Mutating a minibinder against a SET domain methyltransferase

The starting design is a 90-residue, four-helix minibinder, modelled with its helices and a long loop resting against a SET domain-containing protein-lysine N-methyltransferase from Bacteroidota.

Target sequence: MNTIATDRDFSLVKTSPVHGRGVFAKRTIPKGTRVFEYAGLRVSKTDLETDLTNGLTTMTFVMNLNKTTAIDGERGGNDARFINHSCNPNCEVLYFNETPYIYAMQEIQEGHELNFDYKLGFDSETILSIDQKKEWFPCNCGSENCRGTLVSN

Starting design: MTARERIRQLFDLVSESGDPRAKRLRLQFFAYFFGDDTHSNPSASRRIAQKMMKTILELRSDPSLSPDGKAALDELFAIVEKIRERFKRQ

Structure prediction before any mutation:
Amino acid sequence: MNTIATDRDFSLVKTSPVHGRGVFAKRTIPKGTRVFEYAGLRVSKTDLETDLTNGLTTMTFVMNLNKTTAIDGERGGNDARFINHSCNPNCEVLYFNETPYIYAMQEIQEGHELNFDYKLGFDSETILSIDQKKEWFPCNCGSENCRGTLVSN
Amino acid sequence: MTARERIRQLFDLVSESGDPRAKRLRLQFFAYFFGDDTHSNPSASRRIAQKMMKTILELRSDPSLSPDGKAALDELFAIVEKIRERFKRQ
Repeated sequence: MNTIATDRDFSLVKTSPVHGRGVFAKRTIPKGTRVFEYAGLRVSKTDLETDLTNGLTTMTFVMNLNKTTAIDGERGGNDARFINHSCNPNCEVLYFNETPYIYAMQEIQEGHELNFDYKLGFDSETILSIDQKKEWFPCNCGSENCRGTLVSN
Repeated sequence: MTARERIRQLFDLVSESGDPRAKRLRLQFFAYFFGDDTHSNPSASRRIAQKMMKTILELRSDPSLSPDGKAALDELFAIVEKIRERFKRQ
């Protein structure tokens, strides 16, 4: 059963103990619920990078679509942009027709923060030791099985 | 020249000394701000930008760094400062 929901019916934004702002369930969210489309301006990565160097975006709220394009959630975005990382997440990103959606992977209790694994990766030519991953890209998500780094396996 | 190409050039100049902090700064810049090969960029913040600016200043103070390397760090500092100030507006 797919549950169709809008972001404002299930969630609110407030200060997160993990990082900056976060998205929290304001009522229990059933497993499989599509909580958000990740909204924002669809732009080329080349233009985003130019905008970054001109101070028009931080690129903090960017969701990748493919190798050349992304969604800039800082411009015309929704609250999905505030969803923080977790190594043991309760949400996942699934793409349908090149549109990224945030789905609940499990039941999310009222008051709990929504999160997904950002899956930070590097090309095959970049080799980092586990100590470098933890030092350079630390993760403080607080999950029981936190890998200590934002870098995915 | 694209912004990505310019920033690669700047980091090439900074990295000529072989300082491991330059490699760290380069990877952090691209990961936190450009976000290649991820679902979403890591959660960059004003604090991350401030830490990067501190690292840039530390690298800049190294007497072994070439004049071109110092100029590259000044340009990188200005870019990160603009990013940090955008977080202040949020």

Binder helices 1 and 4 meet the target around E49 to T60, while helix 2 reaches a hydrophobic patch including target F122, W136 and F137. The binder's loop, residues 34 to 41, hydrogen-bonds to the target strand V62 to N64. All structures and binding effects here are inferred by computation, not observed. Each design is made from, and compared with, the parent sequence, meaning the best so far.

1. Q: What do I79V and F87L do in helix 4? A: Predicted affinity is about unchanged. V79 still meets target T53, and L87 keeps target T58 but loses T60. Smaller hydrophobic side chains seem tolerated, but the parent sequence stays.

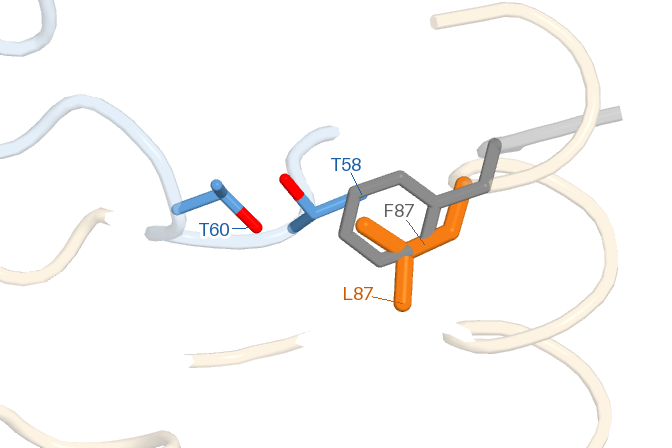
F87L beside target T58 and T60, with the old side chain gray, the new one orange and target residues blue. Dashes in these pictures mark polar contacts in a single prediction; the discussion ignores those that don't recur across predictions.

2. Q: How do A31D and F33L fare in helix 2? A: The predicted effect is strongly negative. Binder A31 nestles against target L120, F122 and F137, and F33 against target L52. The mutant cannot be placed reliably. Burying a charge at 31 is a plausible cause, though F33L may contribute.

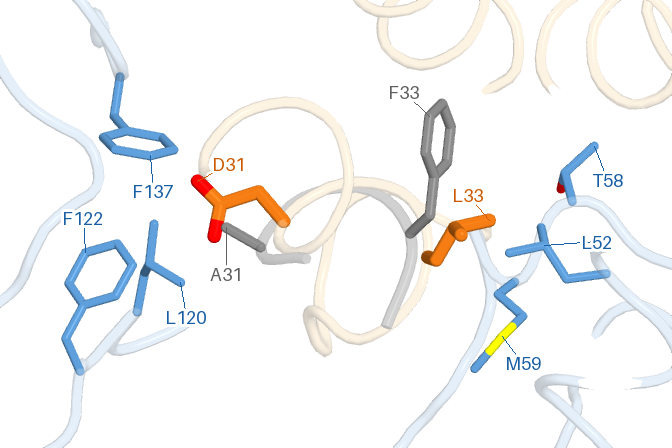
A31D and F33L laid onto the parent's pose, near target L52, L120, F122 and F137.

3. Q: What about R4Y in helix 1 with S45F in helix 3? A: Predicted affinity decreases sharply, and the binding position becomes uncertain. Tyrosine cannot keep R4's salt bridge to target E49, and phenylalanine adds bulk where S45 only grazes target H19. Either could matter.

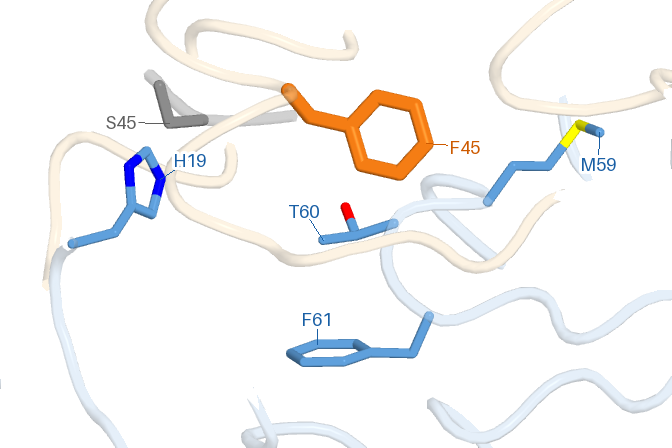
S45F near target H19, M59, T60 and F61.

4. Q: What follows from R24Q and A31H in helix 2? A: The predicted effect is very negative, with no dependable complex. Glutamine lacks the charge that pairs R24 with target E135, and histidine may crowd the hydrophobic patch around binder position 31.

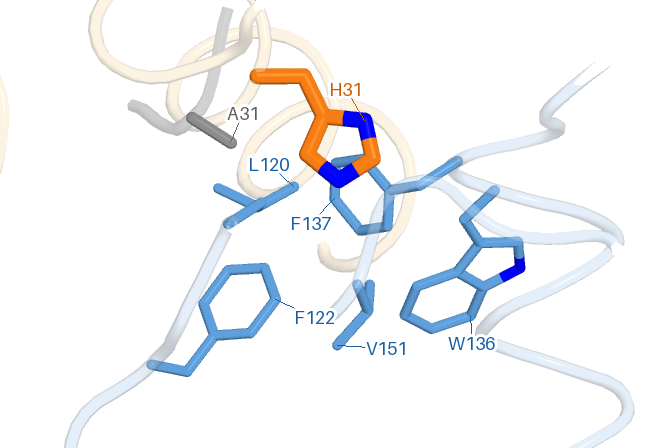
A31H laid onto the parent's pose, near target L120, F122 and F137.

5. Q: How does R4W do alongside A44G in helix 3? A: Predicted affinity decreases greatly. No trustworthy placement emerges, but tryptophan cannot form the salt bridge to target E49. Binder A44 only brushes target H19 and T60, so any cost of glycine may come from loosening the helix.

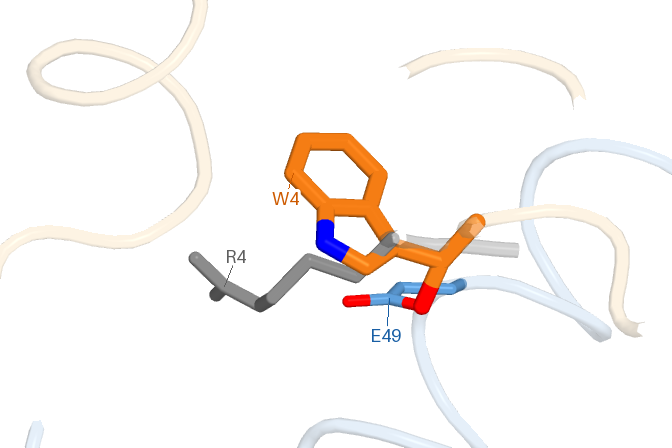
R4W beside target E49.

6. Q: What if R24W is paired with the loop mutation F34E? A: The predicted effect is strongly negative, leaving the complex unresolved. R24W removes the charge facing target E135. F34E puts an acid where phenylalanine lay against target E49 and L52, possibly repelling E49.

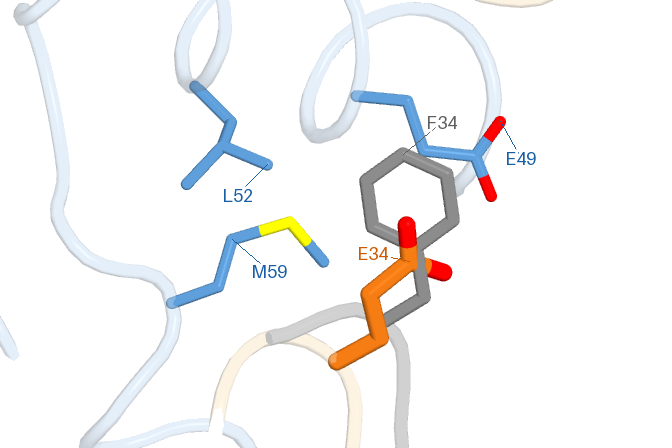
F34E laid onto the parent's pose, near target E49, L52 and M59.

7. Q: What do L27F in helix 2 and F87W in helix 4 bring? A: A large decrease in predicted affinity. Binder L27 sits among target F122, T126, L128 and W136, and F87 against target T58 and T60. The larger side chains may not fit, although the new contacts are too uncertain to read.

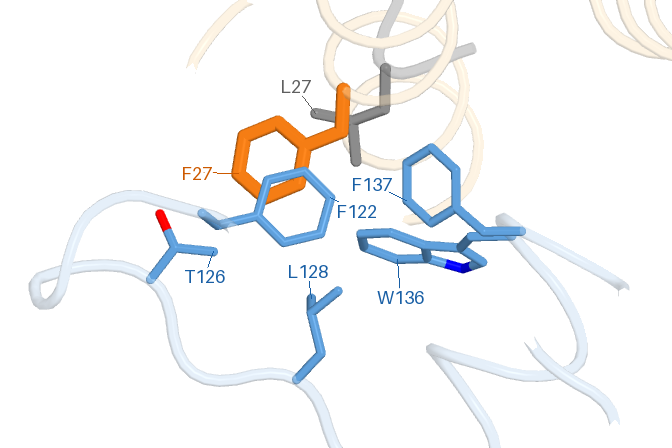
L27F among target F122, T126, L128 and W136.

8. Q: How do F29Q and F33Y affect the design? A: Predicted affinity decreases steeply, without a credible binding position. Both helix 2 phenylalanines rest on target L52 in the parent sequence. An amide and an added hydroxyl may be poorer partners for that leucine.

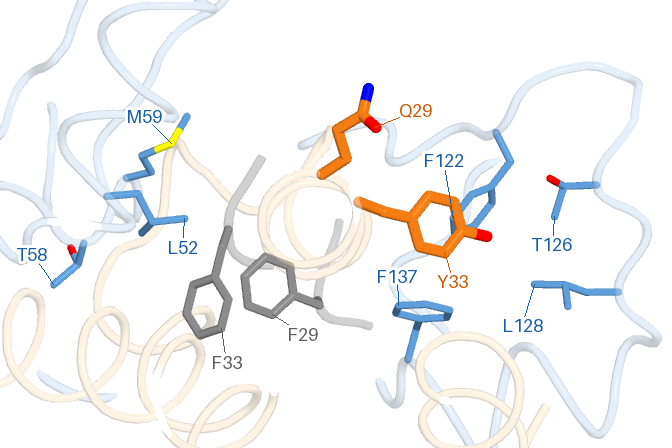
F29Q and F33Y laid onto the parent's pose, near target L52, M59 and F122.

9. Q: What happens with A31L and F87Y? A: The predicted effect is very negative, and the placement is unreliable. Leucine matches the greasy character of target L120, F122 and F137, so size may be the problem. Yet every replacement of binder A31 so far has a companion mutation, here a hydroxyl added near target T58 and T60.

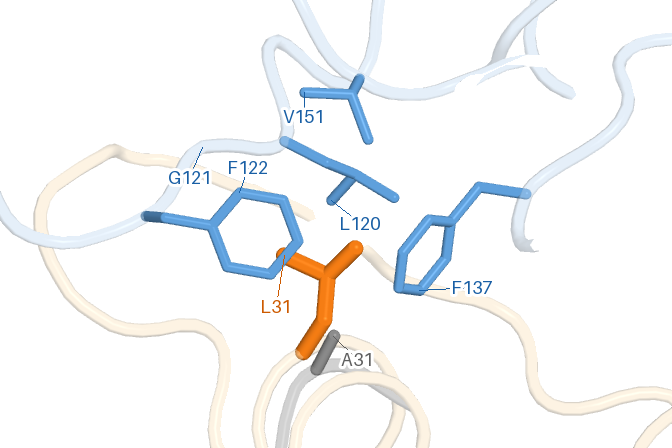
A31L near target L120, F122 and F137.

10. Q: What does F34V do alone? A: The predicted effect is about neutral. Valine keeps target E49 but no longer reaches L52, while binder R86 gains a hydrogen bond to the backbone of target G55. The ring appears dispensable, though the mutation is not kept.

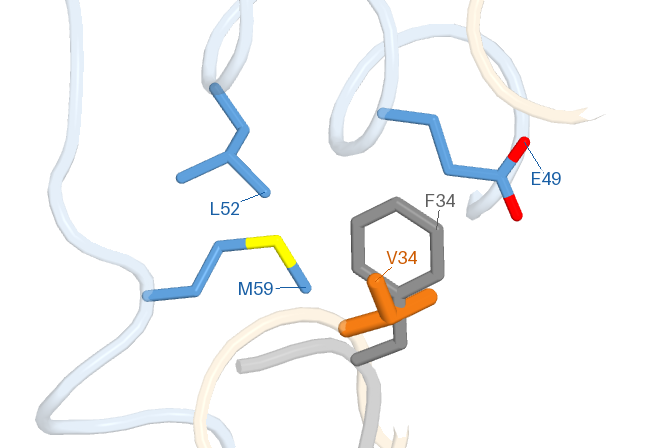
F34V near target E49, L52 and M59.

11. Q: And N41M in the loop with A44Y? A: Predicted affinity decreases. M41 keeps the backbone pairing with target V62 but trades asparagine's hydrogen bond to the target M59 backbone for simple contact. Y44 only skims target H19, and binder R86 loses its hold on target L56. The lost hydrogen bonds may explain the decline, although binder T38 gains one to target Y118.

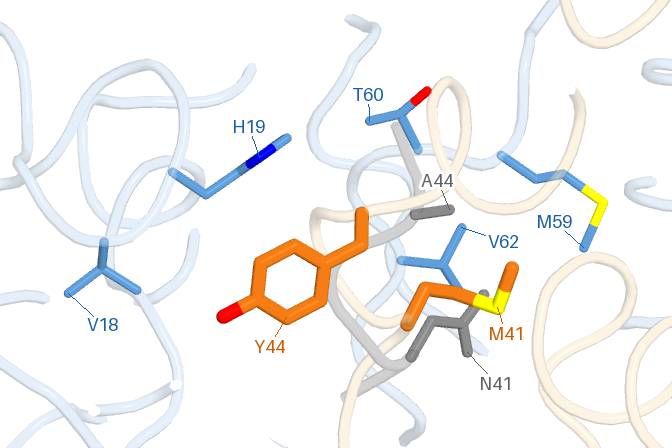
N41M and A44Y near target H19, M59 and V62.

12. Q: What does L27F do by itself? A: Its predicted effect is strongly negative, with no reliable complex. This mutation is thus damaging even without F87W. The space among target F122, T126, L128 and W136 probably cannot accommodate a rigid ring.

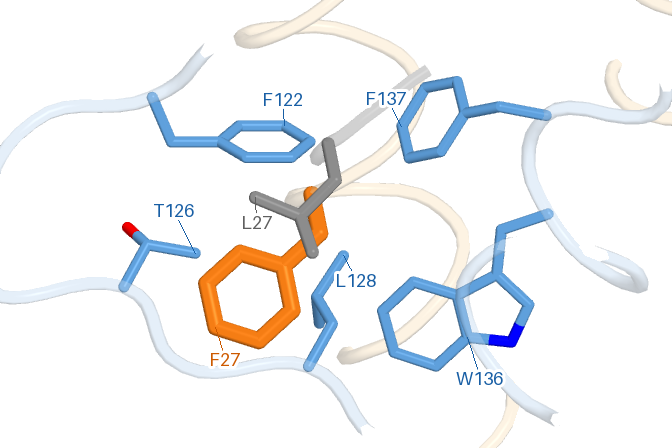
L27F near target F122, L128, W136 and F137.

13. Q: How do K23W and R24H fare in helix 2? A: Predicted affinity decreases sharply, and the binder has no clear position. Both original side chains lean on target W136, and R24 also pairs with target E135. Losing their flexible, positively charged reach may be the cost.

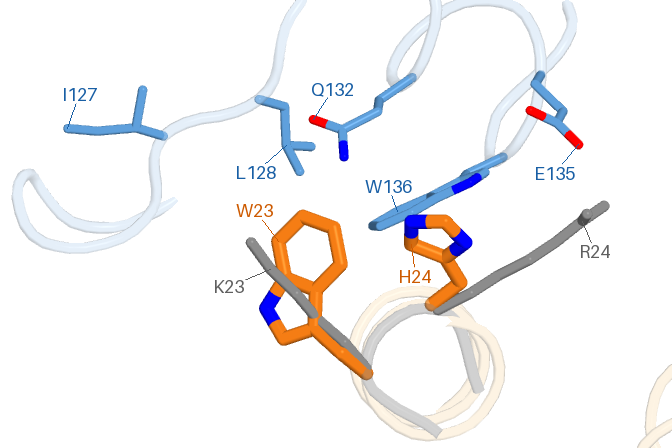
K23W and R24H laid onto the parent's pose, near target E135 and W136.

14. Q: What comes of F87E? A: The predicted effect is very negative. The new contacts cannot be trusted, but glutamate presumably replaces nonpolar contact with target T58 and T60 poorly. The starting design remains the parent sequence.

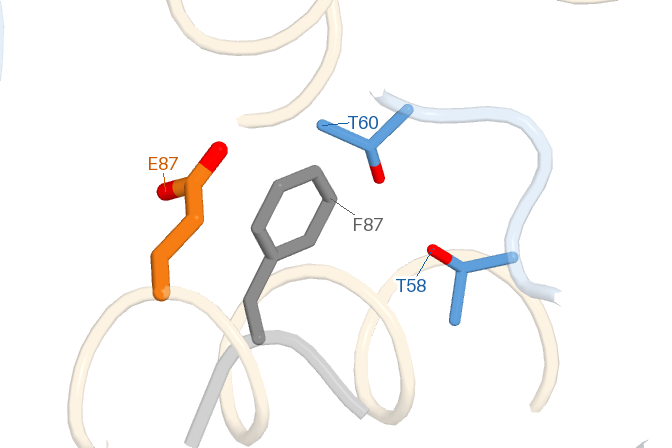
F87E beside target T58 and T60.

15. Q: What does D37N do in the loop? A: Predicted affinity increases greatly. D37 only skirts target N64, K67, K119, G121 and D123, whereas N37 hydrogen-bonds to the backbones of target N64 and K119. A likely reason is that an amide can donate hydrogen bonds and a carboxylate cannot. The binder also shifts, its R4 and R8 gaining salt bridges to target D123 and E125, respectively. This design becomes the parent sequence.

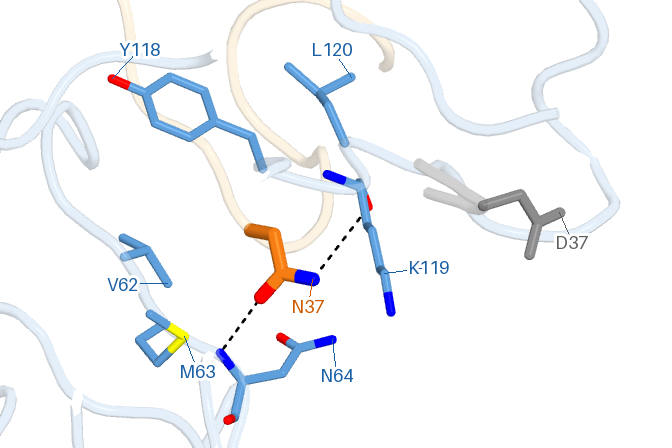
D37N with the old binder laid onto the new pose, near target N64, Y118 and K119.

16. Q: What about D36E in the loop with F87L? A: The predicted effect is positive. E36 keeps the backbone pairing with target G121 but loses the salt bridge to target K45 and contact with N64. L87 meets target T58 as phenylalanine did. These contacts do not explain the gain. Both mutations carry forward.

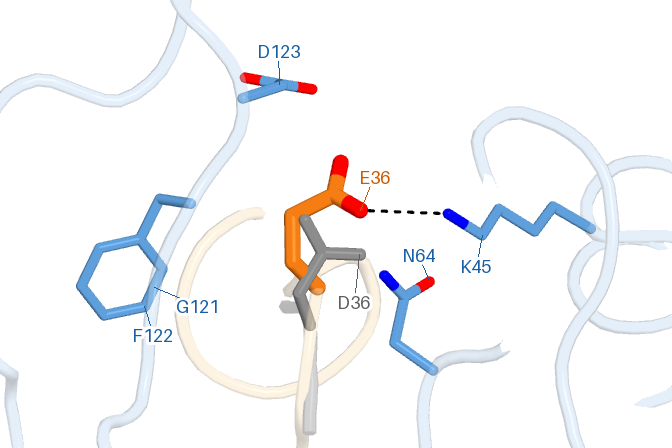
D36E near target K45, N64, G121 and D123.

17. Q: How do L27A and F33M fare in helix 2? A: Predicted affinity increases. A27 retains target W136 while releasing T126 and L128, and M33 still meets target L52. Elsewhere, binder H39 gains a backbone hydrogen bond with target V62 and contact with F116, and binder S45 hydrogen-bonds to target T60. Slimmer side chains may let the loop settle, but neither mutation can be credited alone. Both are kept.

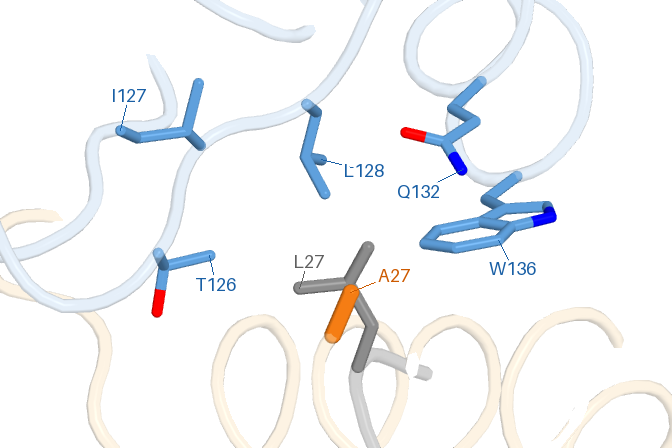
L27A near target T126, L128 and W136.

The best design carries L27A, F33M, D36E, D37N and F87L, and its predicted affinity is far above that of the start.

Final design: MTARERIRQLFDLVSESGDPRAKRLRAQFFAYMFGENTHSNPSASRRIAQKMMKTILELRSDPSLSPDGKAALDELFAIVEKIRERLKRQ

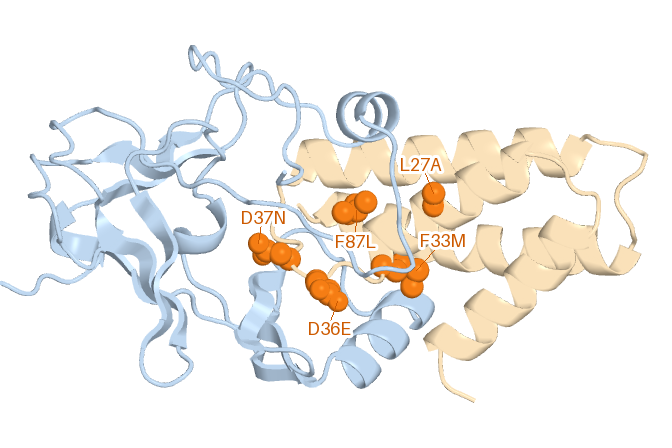
The final complex, with the target pale blue, the binder pale orange and side chains that differ from the start as orange spheres.

The predictions favor a binder loop that hydrogen-bonds to the target backbone. The clearest preference is asparagine over aspartate at binder position 37, which in the final design bonds to target Y118, K119 and G121. Nearby, binder H39 lies among target Y38, F61, F116 and Y118.

Around that loop, the favored binder has small side chains at 27 and 31 against target F122, W136 and F137, and nonpolar ones at 33, 34 and 87 against target L52, E49 and T58, respectively. Its positively charged R4, R8, K51 and R86 pair with target acids.

The predictions argue directly against phenylalanine at binder position 27 and glutamate at 87. Less certainly, since these mutations come in pairs, they discourage enlarging A31, removing the charge at 4 or 24, making 29, 33 or 34 more polar, and replacing N41 with methionine.